The target is a carbonic anhydrase from Myxococcota.

Target sequence: MQRLLGGALKFGNHVFRGKRHLFESLQKGQKPTALFITCADSRICPTLITQTDPGELFVIRNAGNIVPPAGSAGGEAATIEYAINALGIRDIIVCGHSHCGAMAGALDHPDGIEGLPFLSQWLRHVAAARGVVLAEYAGAPREQQLEILTEANVLLQIEHLSTHPVVARALARDELDIHGWIYRFETGHISSFELATGKFREISELLNELPADAESVPGLAADFRSSPMIRAIRGD

Starting nanobody, numbered sequentially along the chain: QVQLVESGGGLVQAGGSLRLSCAASGFPLRFAKPAWYRQAPGKEREWVAAISAFDGATKYADSVKGRFTISRDNAKNTVYLQMNSLKPEDTAVYYCYVFLQRGYWGQGTQVTVSA

Nothing here has been tested at the bench: the structures and all effects on binding are computed predictions.

## Q101N

The mutation Q101N, in the nanobody's CDR3, is predicted to destabilize the complex severely. In the starting design, which is the first baseline, Gln101 makes a backbone-to-backbone hydrogen bond with the target's Ile178. It also lies against the target's Phe193 and hydrogen-bonds to that residue's backbone. With Asn, no reliable binding pose emerges. Asn is shorter by a methylene, so it may fall short of the Phe193 backbone while leaving a polar amide in nonpolar surroundings. Gln101 stays.

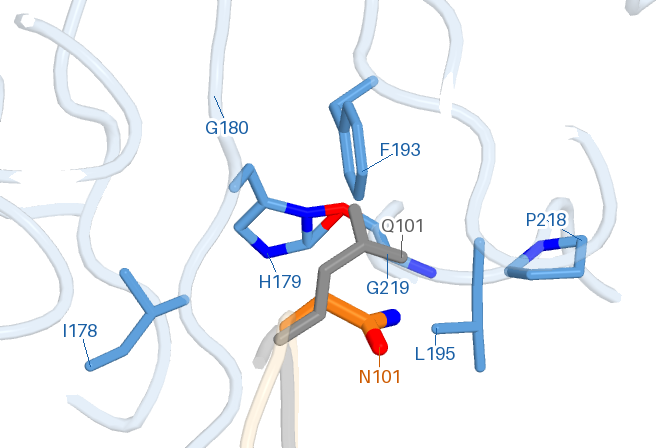
Q101N near the target's Ile178 and Phe193, with the old side chain gray, the new one orange and target residues blue. In every panel, a dashed line is a polar contact in that particular model; some don't hold up in repeat predictions, and the text doesn't count them.

## L100Y

L100Y, at the adjacent CDR3 position, ranks far below the baseline. Leu100 nestles against the target's Phe193 and Leu195, a hydrophobic pair well suited to a branched aliphatic group. The Tyr mutant cannot be placed on the target with confidence. Its rigid ring and hydroxyl are plausibly too long or too polar for this spot, and Leu100 is retained.

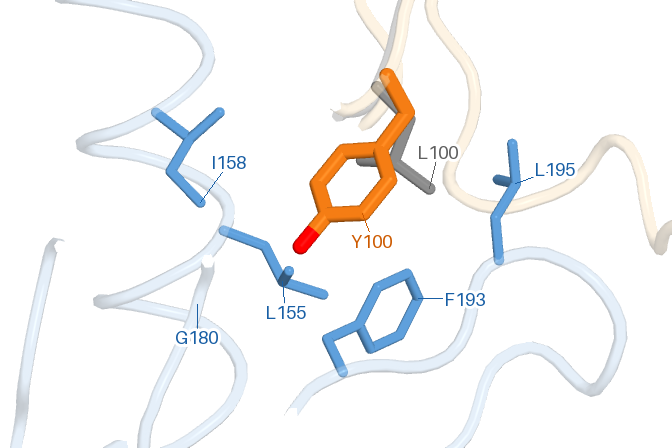
L100Y with the target's Leu155, Ile158, Phe193 and Leu195.

## F27L

A large destabilization is predicted for F27L in CDR1. Both Phe27 and its replacement touch the target's Leu195, so the local contact does not explain the result. The losses lie elsewhere: the binder's Phe54 leaves the target's Glu159, and its Phe99 and Gln101 lose their contact and backbone hydrogen bond, respectively, with the target's Ile178. The larger ring may help set the way the whole nanobody sits. The baseline keeps it.

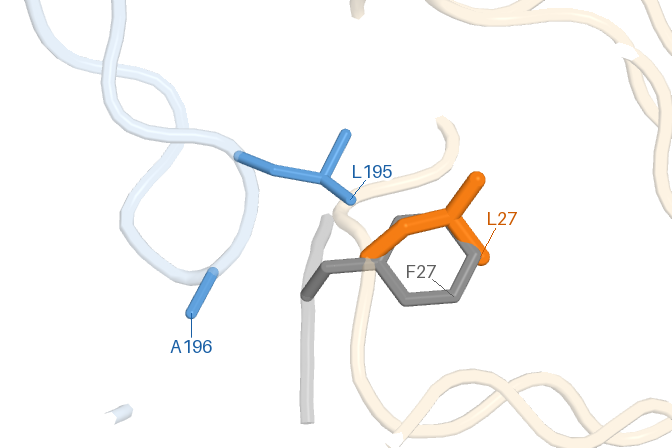
F27L beside the target's Leu195 and Ala196.

## Y97L

Y97L, at the base of CDR3, is predicted to stabilize the complex. Tyr97 only grazes the target's Leu171, and Leu97 has no persistent contact with the target at all. The gain appears at the binder's framework residue Trp105, which now rests against the target's Ala172 and hydrogen-bonds to its backbone. Removing a bulky, little-used ring may give Trp105 room to settle there. This mutant becomes the baseline.

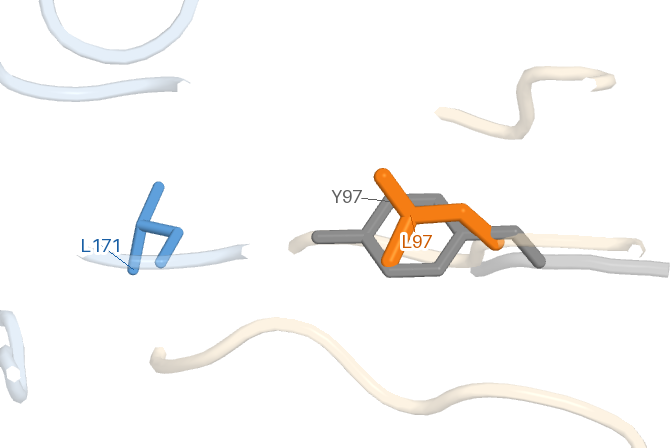
Y97L and the target's Leu171.

## L100H

With L100H in CDR3, the design ranks much lower than the new baseline. The hydrophobic contact of Leu100 with the target's Phe193 and Leu195 gives way to an uncertain pose. His is smaller than Tyr, yet both fare badly, so length alone is an unlikely cause. Each brings a flat ring with polar atoms to a site that seems to prefer a nonpolar, aliphatic shape. Leu100 remains.

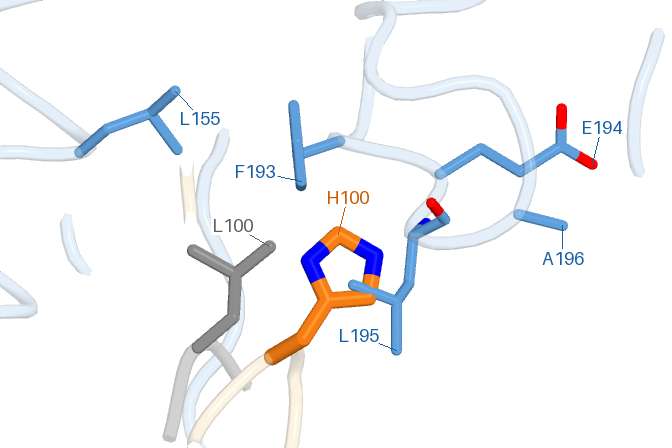
L100H, overlaid on the baseline pose, with the target's Leu155, Phe193 and Leu195.

## F54L

The CDR2 mutation F54L is predicted to be strongly destabilizing. Phe54 occupies a largely hydrophobic site formed by the target's helical residues Ala128, Val132, Ala152, Leu155, Leu156 and Glu159. Of these, Leu54 reaches only Val132 and Leu156. The rest of the binder adjusts: Phe31 trades the target's Val132 for Phe193 and Gly198, and Gln101 comes up against the target's Ile178. These new contacts evidently do not make up for an underfilled site, and the mutation is dropped.

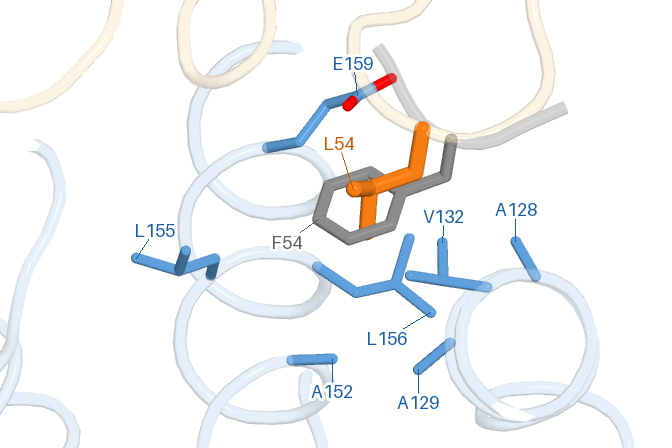
F54L among the target's Ala128, Val132, Ala152, Leu155, Leu156 and Glu159.

## F31M

F31M, in CDR1, ranks lower than the baseline. Phe31 lies across the target's Val132 and Leu155, whereas Met31 leaves both and touches the target's Phe193. The neighboring binder residue, Arg30, also loses its salt bridge with the target's Glu136. Met is hydrophobic but flexible, and it may not hold this stretch of the loop against the helices as a rigid ring does. Phe31 is kept.

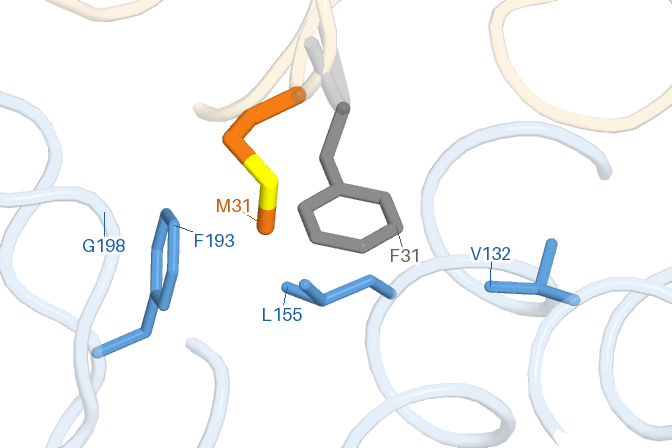
F31M with the target's Val132, Leu155, Phe193 and Gly198.

## S52G

Replacing a CDR2 serine through S52G is predicted to destabilize the complex. Ser52 hydrogen-bonds to the target's Glu159, a natural pairing of hydroxyl and carboxylate. Gly has no side chain to offer and scarcely meets that residue. The binder's Phe54 also loses touch with Glu159, and its Phe31 with the target's Val132. The missing hydrogen bond, perhaps together with a looser loop, is the likely cost, so Ser52 stays.

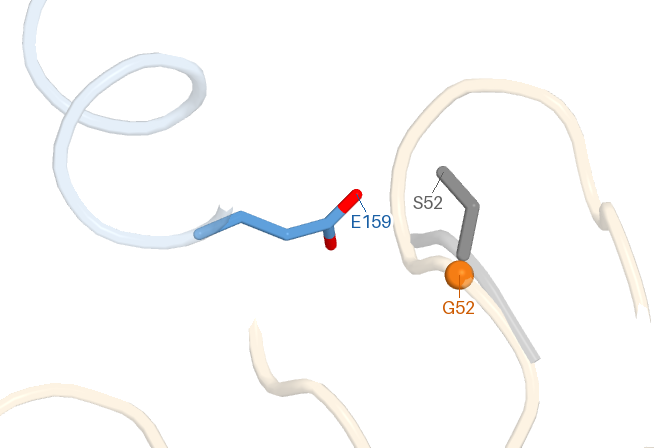
S52G next to the target's Glu159.

## Q101L

The CDR3 mutant Q101L ranks higher than the baseline. Leu101 preserves the backbone hydrogen bond with the target's Ile178. It gives up the bond that Gln made to the backbone of the target's Phe193, and instead makes nonpolar contact with both Ile178 and Phe193. Elsewhere in the binder, Phe99 gains the target's Ala168 and Phe31 loses the target's Val132.

Leu and Asn are similar in size and shape, yet their outcomes are opposite. This suggests that a shorter side chain suits the position provided it is hydrophobic. Q101L joins Y97L in the baseline.

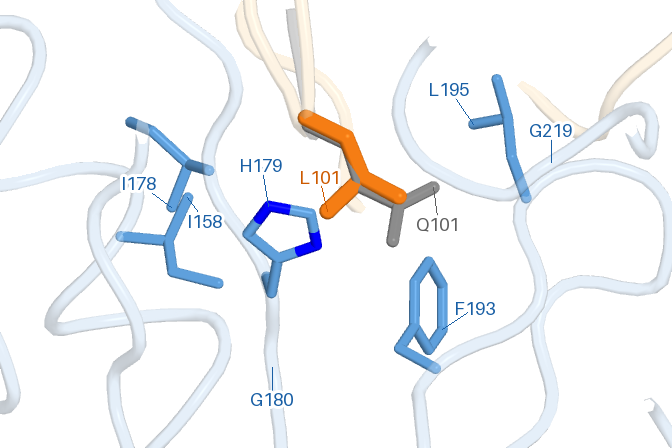
Q101L with the target's Ile158, Ile178, Phe193 and Leu195.

## F54M

For F54M in CDR2, the prediction is a steep loss of stability. Phe54 spans the site from the target's Ala128 and Val132 to Leu155, Leu156 and Glu159, but the Met mutant has no dependable pose. Together with F54L, this implies that hydrophobicity alone is insufficient here, and that the breadth and rigidity of a ring matter. The baseline is unchanged.

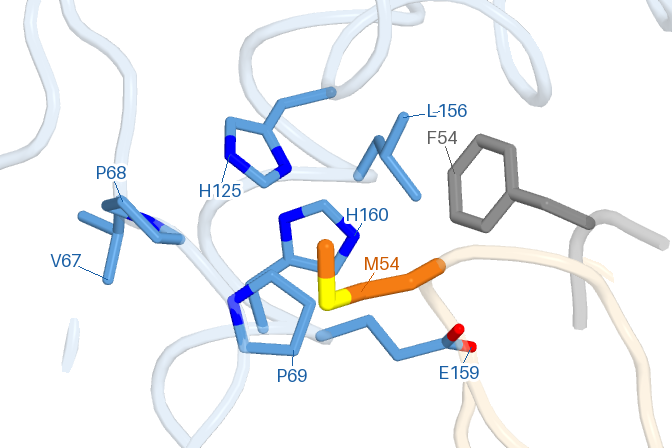
F54M, superimposed on the baseline pose, near the target's His125, Leu156, Glu159 and His160.

## R102K

R102K, in CDR3, ranks about level with the baseline. Arg102 forms salt bridges with the target's Asp174 and Asp177 and lies alongside Asp177, and Lys102 reproduces all of this. The acidic patch appears to need a positive charge on a long, flexible arm, with little preference between guanidinium and ammonium. With no clear gain, Arg102 is retained.

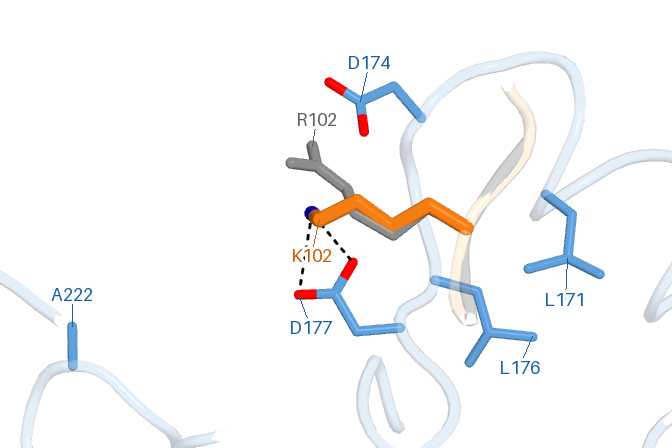
R102K with the target's Asp174, Leu176 and Asp177.

## A53G

The CDR2 mutation A53G drops the design far down the ranking. Ala53 hydrogen-bonds through its backbone to the target's Glu159, and the Gly mutant yields no well-defined pose. Gly could in principle make the same bond, so the contacts alone do not account for this. Its extra backbone freedom may unsettle the turn that presents the binder's Ser52 and Phe54. Ala53 remains.

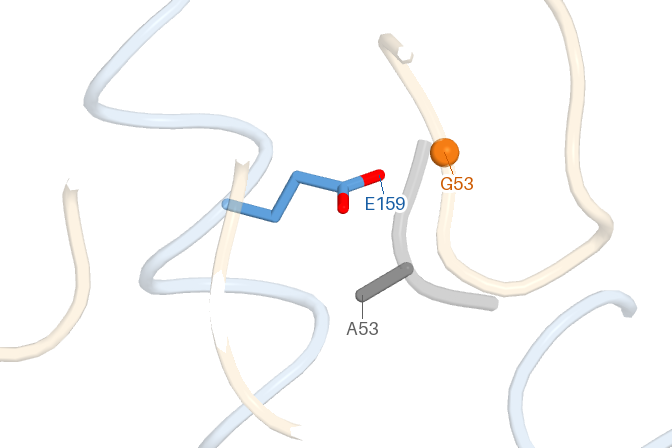
A53G, laid over the baseline pose, beside the target's Glu159.

## F54W

F54W in CDR2 leaves the predicted stability essentially unchanged. Trp54 keeps every target partner of Phe54 and extends to the target's Ala129 as well. The site thus accepts a larger aromatic group, in contrast to Leu and Met, which supports the inference that it needs a broad, flat ring. The added contact brings no evident benefit, and Phe54 stays.

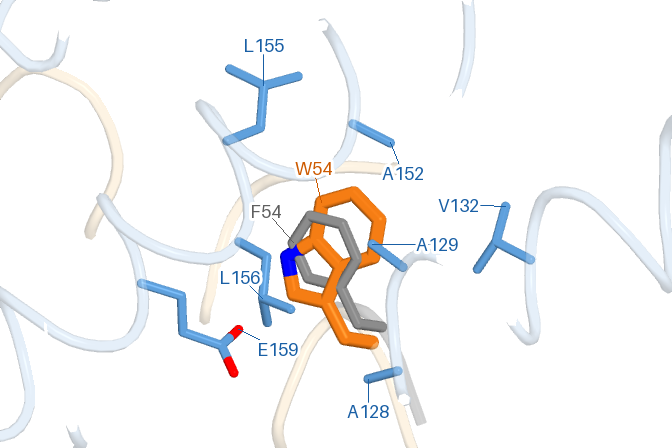
F54W among the target's Ala128, Ala129, Val132, Ala152, Leu155, Leu156 and Glu159.

## S52P

S52P, also in CDR2, is predicted to destabilize the complex greatly. Ser52 donates a hydrogen bond to the target's Glu159, while the Pro mutant finds no convincing placement. Like Gly, Pro lacks the hydroxyl. It also removes the backbone NH and restricts the chain's geometry, which may explain the heavier penalty. The mutation is not carried forward.

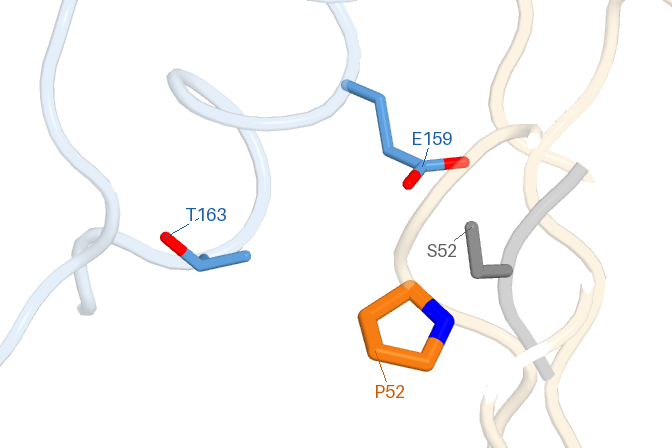
S52P, overlaid on the baseline pose, with the target's Glu159 and Thr163.

## The resulting design

The best design carries Y97L and Q101L. It ranks higher than the starting nanobody, and its interface is predicted with moderate confidence.

Final sequence: QVQLVESGGGLVQAGGSLRLSCAASGFPLRFAKPAWYRQAPGKEREWVAAISAFDGATKYADSVKGRFTISRDNAKNTVYLQMNSLKPEDTAVYYCLVFLLRGYWGQGTQVTVSA

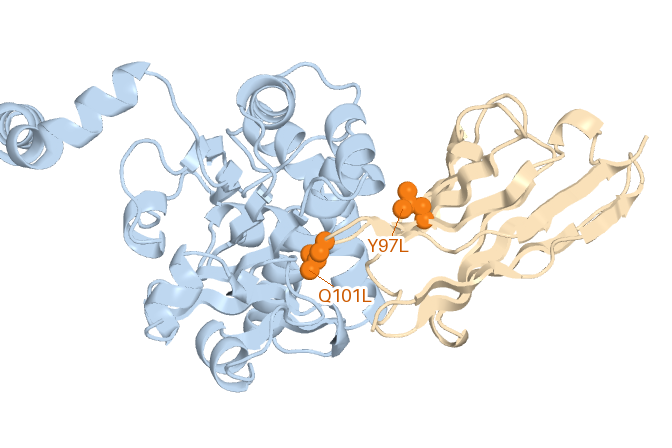
The final complex, with the target pale blue, the binder pale orange and the side chains that differ from the start as orange spheres.

## What the predictions favor

On the target's helices, the predictions favor an aromatic ring at binder position 54, either Phe or Trp, in the site lined by Val132, Leu155 and Leu156. The smaller or more flexible Leu and Met should be avoided. Phe is also preferred to Met at binder position 31, beside the target's Leu155. The target's Glu159 is best served by the binder's Ser52 hydroxyl and Ala53 backbone, with Gly disfavored at both positions and Pro at 52.

Around the target's Ile178, Phe193 and Leu195, the predictions favor Leu at binder positions 100 and 101, with the backbone hydrogen bond from 101 to Ile178 intact. Tyr or His at 100 and Asn at 101 are poor choices. At binder position 27, Phe is much preferred to Leu, although both reach the target's Leu195.

The target's Asp174 and Asp177 pair equally well with Arg or Lys at binder position 102, though no uncharged residue is tried there. At binder position 97, Leu is favored over Tyr, apparently because it lets the binder's Trp105 reach the target's Ala172.